The surface that the nanobody covered was built mostly from β-strands, with short loops and parts of helices at its edges, and it mixed hydrophobic side chains with acidic and basic ones. It belonged to a DUF2442 domain-containing protein from Clostridium. Every structure and outcome described here was computed, and none rests on a binding measurement.

Target sequence: MVKEVIPKDDYILQLKLNTKEKILFDVKPYLNIGDFIILKDLKEFENFIADEGGVCWNCGVSLSWDTILK

Starting nanobody (VHH) sequence: EVQLVESGGGLVEAGGSLRLSCVASGLTSSIKTMAWFRQVPGQEREFVSHIYWSGGGTYYADSVKGRFTISRDNAKNAMYLQMNELKPDDTAVYYCAAVEGRIIGVIDPEDVDFWGQGTQVTVSS

The predicted pose of the binder on its target:
Amino acid sequence: MVKEVIPKDDYILQLKLNTKEKILFDVKPYLNIGDFIILKDLKEFENFIADEGGVCWNCGVSLSWDTILK
Amino acid sequence: EVQLVESGGGLVEAGGSLRLSCVASGLTSSIKTMAWFRQVPGQEREFVSHIYWSGGGTYYADSVKGRFTISRDNAKNAMYLQMNELKPDDTAVYYCAAVEGRIIGVIDPEDVDFWGQGTQVTVSS
Repeated sequence: MVKEVIPKDDYILQLKLNTKEKILFDVKPYLNIGDFIILKDLKEFENFIADEGGVCWNCGVSLSWDTILK
Repeated sequence: EVQLVESGGGLVEAGGSLRLSCVASGLTSSIKTMAWFRQVPGQEREFVSHIYWSGGGTYYADSVKGRFTISRDNAKNAMYLQMNELKPDDTAVYYCAAVEGRIIGVIDPEDVDFWGQGTQVTVSS
């Protein structure tokens, strides 16, 4: 289970699992898809909530944990 | 250095209200979550609530949900805890806490990066 999400440089999300394992997820492949282009603005990229389902950005786009962790 | 200073504690009758403040200094851009914990002597620190330092994320422990409201004012580097319908079981030292990442759900005390000094809240019956 993901417990912590830290936005890093270059559109990377660092995920910390409840096991303390750290995973890096690269958002850049999504930045040319639909409304994800909004996340190119770093203020928007850092403006998200996370829950048991995934990451939801304020601008309205989201990615599920199934997508991020596959 | 990150420093967190709590204020607003005191003595209040059951059913009453208090508002706690935490003023932060030296916050780095890596601090993403601020939180309240509380501790009764002889017990471990108990998670109360957290708020993301930007955006709209908040989370509450079940024991305070509906009675407590966490909020922030980034212009003042301040976080607040509005405590309504206080019960004797809410008596504790309340701590402000800061965490580097965005936390999902309850924060374990071992994952807190910075602590304040605490402010006493006493709820009389």

Residues are numbered sequentially along each chain, without an antibody numbering scheme. Mutations always refer to the binder, and each step was made on the running best and compared with it. At first this was the starting design, which could not be placed reliably on the target.

Step 1 combined Y52F in CDR2 with E110D in CDR3, and the design ranked lower. The first mutation removed a hydroxyl and the second shortened an acidic side chain. With the pose uncertain both before and after, contacts could not explain the result.

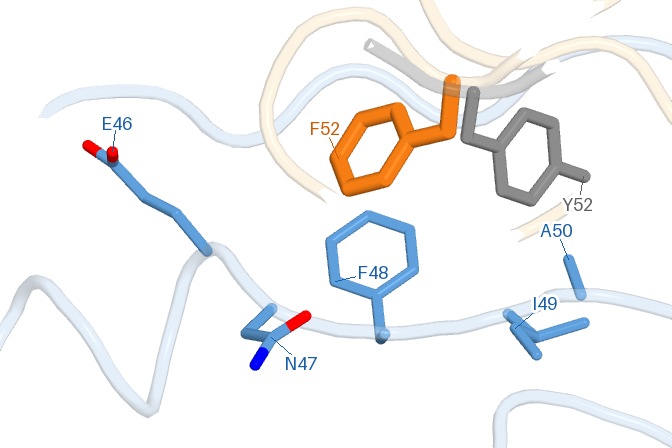
Y52F near target E46 to A50, with the old side chain in gray, the new one in orange and target residues in blue. The close-ups each come from a single predicted structure, whose polar contacts are dashed; the description keeps to bonds found in a majority of the models.

In step 2, E110Q left the ranking about where it was. The amide kept the size of glutamate without its charge and made no consistent contact with the target. The starting design remained the running best.

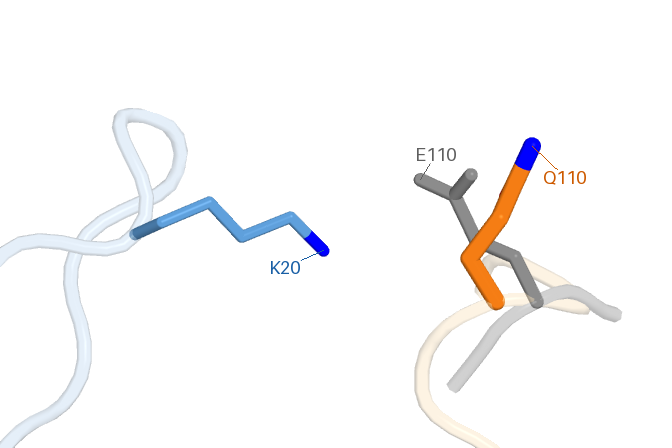
E110Q beside target K20.

Step 3, G55H in CDR2, also made no appreciable predicted difference. An imidazole ring took the place of a flexible glycine, but the binder still had no well-defined position, and the mutation was dropped.

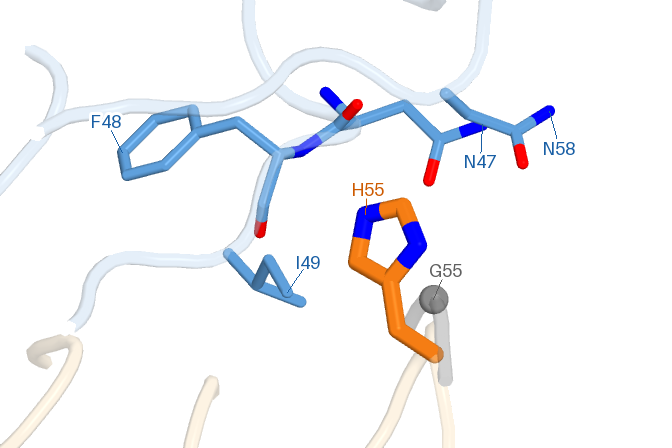
G55H with target N47, F48, I49 and N58.

Step 4 paired Y52M with I104E in CDR3, for a predicted loss. An aromatic ring became a flexible chain and a hydrophobic residue became an acid. Neither model was dependable enough to trace the loss to a contact.

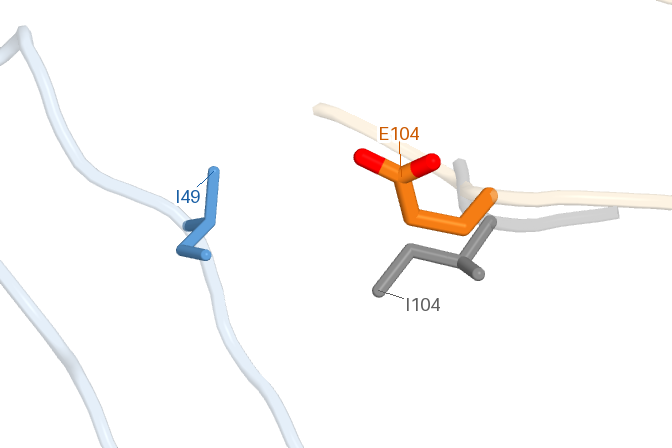
I104E and target I49, with the old binder laid onto the new pose.

With G57R+I103P in step 5, the modelled interaction got stronger, and a pose could now be read. In CDR2, R57 lay against target I49, a hydrophobic partner suited to the long aliphatic stem of arginine. In CDR3, P103 only grazed target K3, E4 and A50, though proline may have helped by restricting the shape of the loop. Their contributions could not be separated, and both entered the running best.

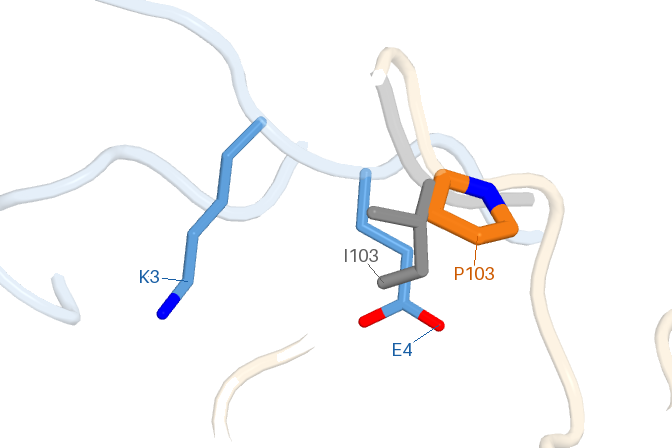
I103P next to target K3 and E4.

Step 6, R102Y in CDR3, brought a large predicted gain. The arginine had paired its backbone with that of target V5, rested against F48 and hydrogen-bonded to the backbones of E46 and F48. Tyrosine kept all of this except the hydrogen bond to F48, and added packing against target P7.

A flat ring probably suited the surface formed by proline and phenylalanine better than a flexible, charged chain, while its hydroxyl could still reach the E46 backbone. The gain came even though binder D108 lost a salt bridge to target K3. Y102 was carried forward.

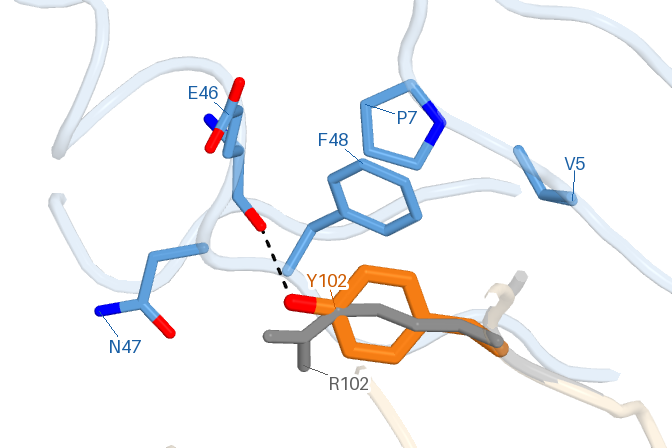
R102Y among target V5, P7, E46, N47 and F48.

I104N, in step 7, was predicted to impair binding. The isoleucine had nestled among target V2, K3, A50, D51 and W65, with its backbone bonded to that of K3. Asparagine preserved that pairing and added hydrogen bonds to the backbones of V2 and D51, but no longer packed against V2 or W65. The new polar bonds apparently did not repay the lost hydrophobic contact.

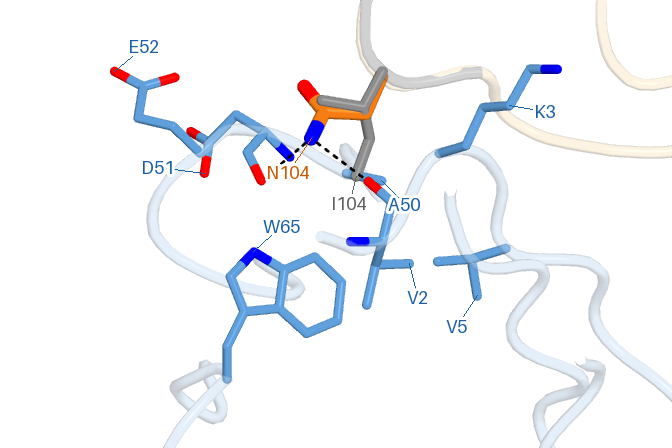
I104N amid target V2, K3, V5, A50, D51, E52 and W65.

In step 8, Y52M+E110W ranked far lower. Binder Y52 had leaned on target I49 and hydrogen-bonded to the backbone of A50; methionine kept only the packing. At position 110, a salt bridge to target K20 gave way to tryptophan lying against that lysine.

The neighboring acids rearranged too: binder D108 traded target K20 for K3, and binder D111 paired with K3 while approaching the like-charged E4. The missing tyrosine hydrogen bond was one plausible cause, but the bulky tryptophan could also have been responsible.

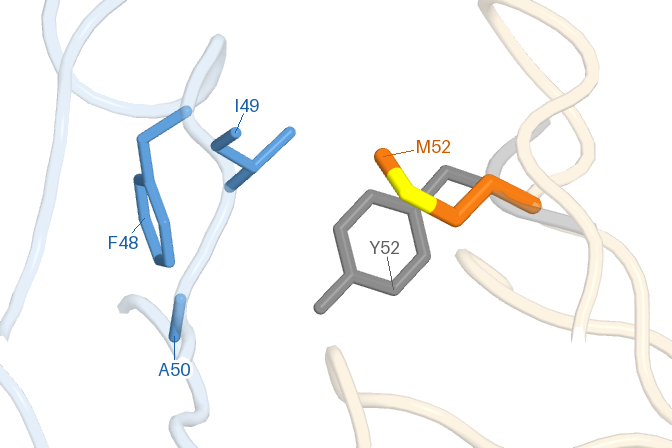
Y52M alongside target F48, I49 and A50.

Step 9 introduced R57I+G101Y, and the modelled interaction became much weaker. I57 still touched target I49, as arginine had. In CDR3, G101 had made a backbone hydrogen bond to target E4, which tyrosine replaced with packing against E4 and I6. Binder D108 also lost its bridge to target K20, and binder D111 came close to E4. A large ring here may have displaced the loop, although the loss of arginine could have contributed.

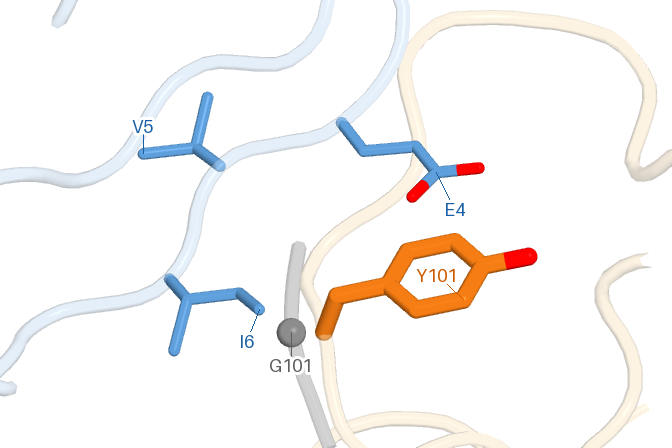
G101Y with target E4, V5 and I6.

Step 10, G55S+E110I, was predicted to improve binding. G55 had made no persistent contact, whereas serine reached target I49. I110 gave up the salt bridge to target K20 and merely brushed it, so that bridge was evidently dispensable in this combination.

Elsewhere, binder I104 gained another backbone hydrogen bond to target K3, while binder K32 in CDR1 left target P7 and binder D111 drew near target E4. Fuller coverage of I49 or better seating of CDR3 may have outweighed these costs. Both mutations joined the running best, with neither tested alone.

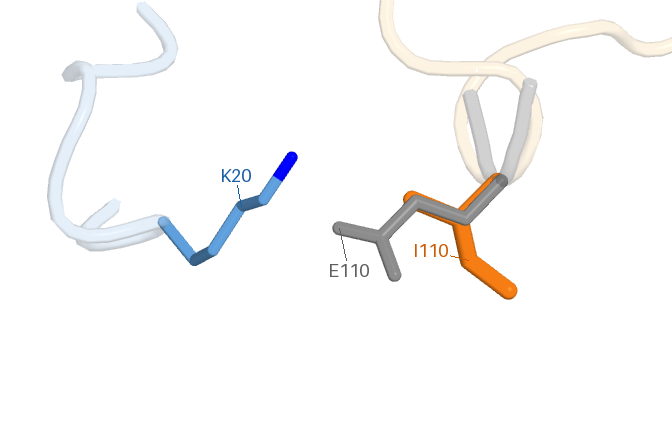
E110I beside target K20.

The design from step 11, E100R+I104R, was predicted to bind worse. Position 100 in CDR3 only skimmed the target around E4 and I6 with either residue. R104 retained contact with target A50 and W65 and hydrogen-bonded to the backbones of V2 and D51, but lost the close packing against V2, K3 and D51. Binder Y52 also lost its bond to target A50.

New contacts from binder K32 to target P7 and E46, and from binder G101 to target E4, did not compensate. As with asparagine, a polar group seemed a poor substitute for isoleucine, though E100R may have shared the blame.

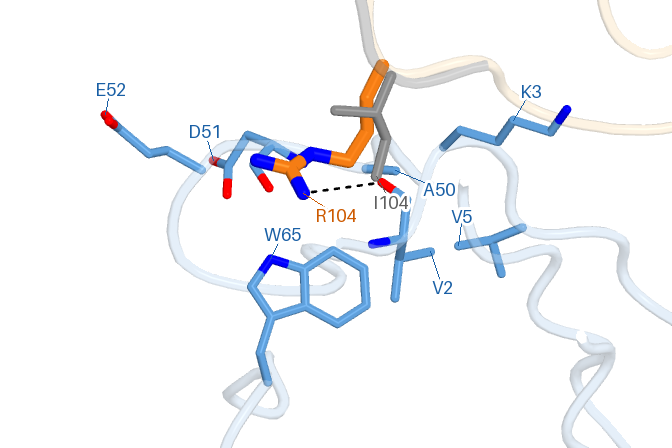
I104R amid target V2, K3, V5, A50, D51, E52 and W65.

Y102F+D108E gave a predicted loss in step 12. Phenylalanine maintained the backbone pairing with target V5 and the packing against P7 and F48, but had no hydroxyl to offer the E46 backbone. E108 bridged to target K20 just as aspartate had. The missing hydrogen bond was the likelier explanation, although a cost from the longer acid could not be excluded.

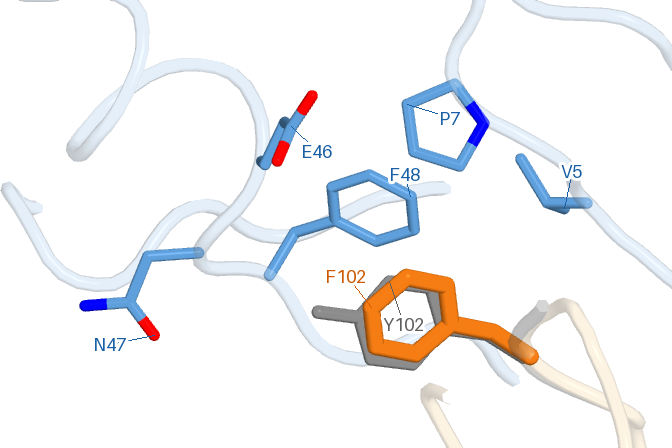
Y102F among target V5, P7, E46, N47 and F48.

Step 13, E100Y+G101S, ranked lower. Y100 made only glancing contact with target I6. Where glycine had lightly touched target E4, V5 and I6, serine hydrogen-bonded to E4 and pressed against E4 and I6. Binder K32 regained target P7, but binder D108 and D111 both lost their salt bridges to target K20. Local gains thus came with losses farther along CDR3, suggesting that the loop had shifted.

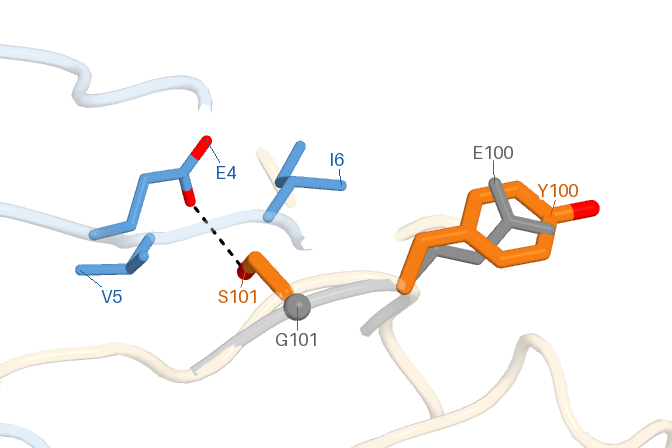
G101S and E100Y with target E4, V5 and I6.

A large predicted loss followed R57S+E100I in step 14. In the running best, R57 now formed a salt bridge with target D51 as well as lying against I49, and serine kept only the I49 contact. I100 stayed as peripheral as the glutamate. Binder G101 gained a backbone bond to target E4, and binder D113 replaced D111 as the acid near E4. The broken salt bridge was the most evident cost, though the two mutations were not separated.

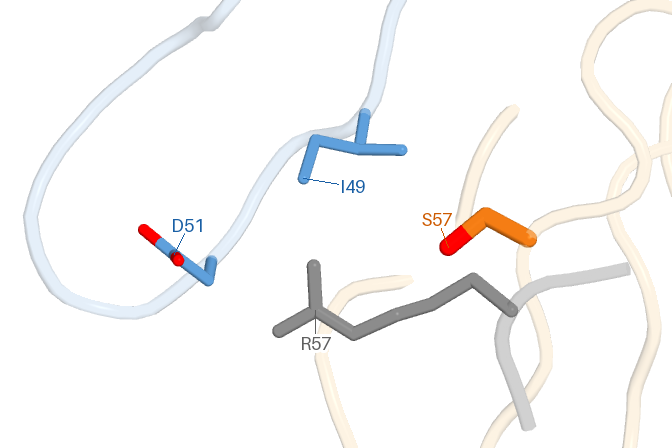
R57S next to target I49 and D51.

In step 15, G101N alone was predicted to bind far worse. The glycine had sat lightly against target E4, V5 and I6, and with asparagine the binder could no longer be placed reliably. Position 101 directly preceded the residue that paired with V5, so it may have needed either the small size of glycine or its backbone freedom.

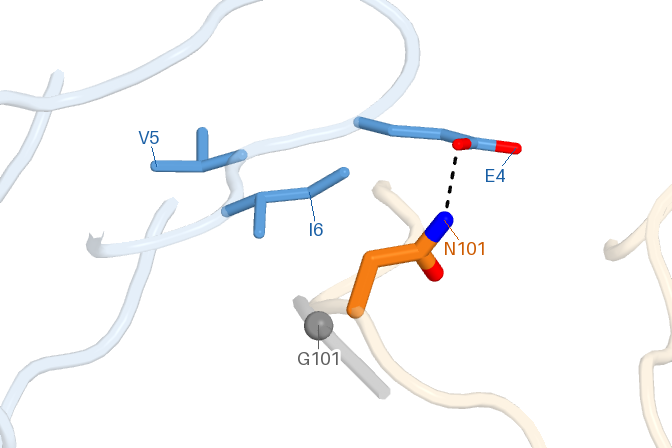
G101N with target E4, V5 and I6.

I104E, tested by itself in step 16, made the modelled interaction much weaker. Glutamate kept the backbone bonds to target K3 and still touched K3 and D51, but lost V2, A50 and W65. Binder R57 also lost its salt bridge to target D51, while binder G101 gained a backbone bond to target E4. A carboxylate was probably doubly unsuitable here, leaving hydrophobic surface uncovered and putting negative charge beside D51.

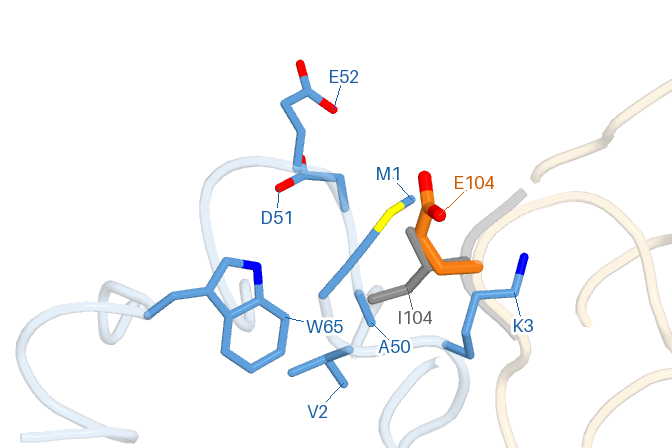
I104E amid target M1, V2, K3, A50, D51, E52 and W65.

Step 17, R57S+Y102R, ranked far lower and yielded no dependable pose. It removed both the arginine that paired with target D51 and the ring that covered target P7 and F48. This agreed with the earlier preference for tyrosine over arginine at 102, and with the result of the previous pair containing R57S.

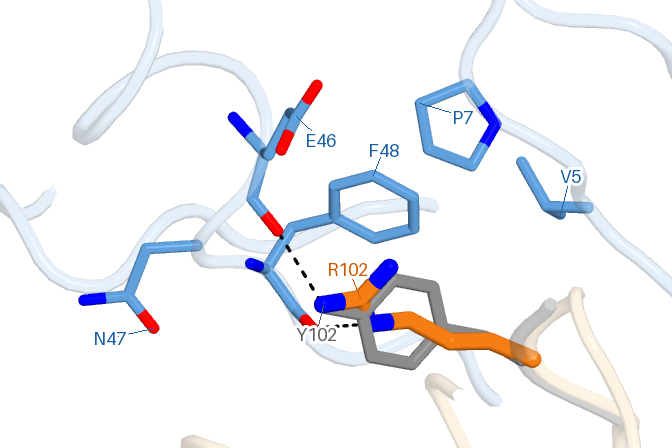
Y102R among target V5, P7, E46, N47 and F48.

For step 18, G101E+Y102F, the predicted loss was again large, and the placement became uncertain. Glutamate put bulk and negative charge where glycine had approached target E4, while phenylalanine lacked the hydroxyl that had reached target E46. Since Y102F had retained a pose in step 12, G101E was the stronger suspect.

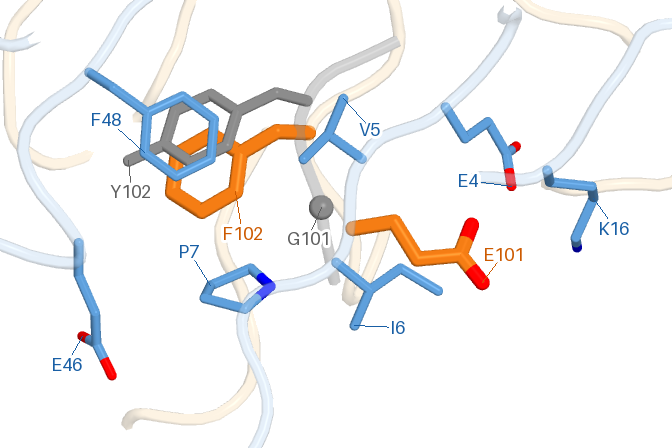
Y102F and G101E with target E4, V5, I6, P7, K16, E46 and F48.

In step 19, R57Y+Y102D was predicted to impair binding severely, leaving no trustworthy pose. Tyrosine at 57 could not supply a positive charge to target D51. Aspartate at 102 offered a short, charged side chain to the nonpolar surface of target P7 and F48. Either mismatch could have mattered.

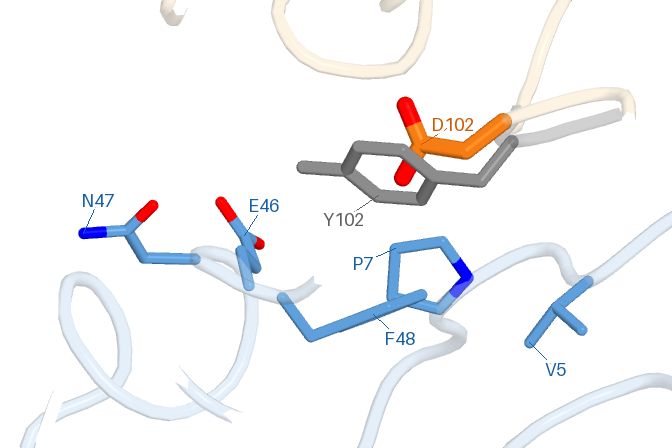
Y102D among target V5, P7, E46, N47 and F48.

The best design overall was the one from step 10, carrying G55S, G57R, R102Y, I103P and E110I. It ranked far higher than the starting design, and its interface was predicted with confidence.

Final sequence: EVQLVESGGGLVEAGGSLRLSCVASGLTSSIKTMAWFRQVPGQEREFVSHIYWSSGRTYYADSVKGRFTISRDNAKNAMYLQMNELKPDDTAVYYCAAVEGYPIGVIDPIDVDFWGQGTQVTVSS

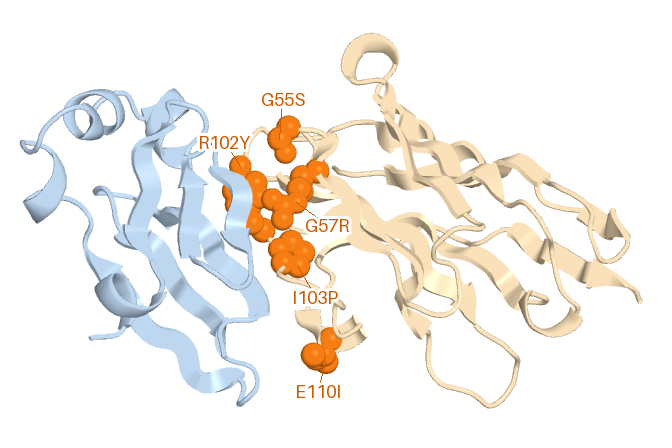
The final complex, with the target in pale blue, the binder in pale orange and side chains that differ from the start as orange spheres.

The predictions favored a binder whose CDR3 backbone paired with the target strand at K3 and V5. Along that stretch they favored glycine at 101, tyrosine at 102 to cover target P7 and F48 and bond to the E46 backbone, and hydrophobic isoleucine at 104 against target V2, A50 and W65. In CDR2, binder Y52, S55 and R57 gathered around target I49, with the tyrosine also reaching the A50 backbone and the arginine pairing with D51. Evidence for these CDR2 residues, and for P103, came only from combined mutations.

Complementary charges completed the modelled interface: binder K32 with target E46, binder D108 with target K20, and binder D111 with target K16 and K20, despite its closeness to E4. Position 110 did not need to be acidic. What the predictions disfavored was a side chain at 101, a polar or charged residue at 104, and designs that gave up the tyrosine at 52 or 102 or the positive charge at 57.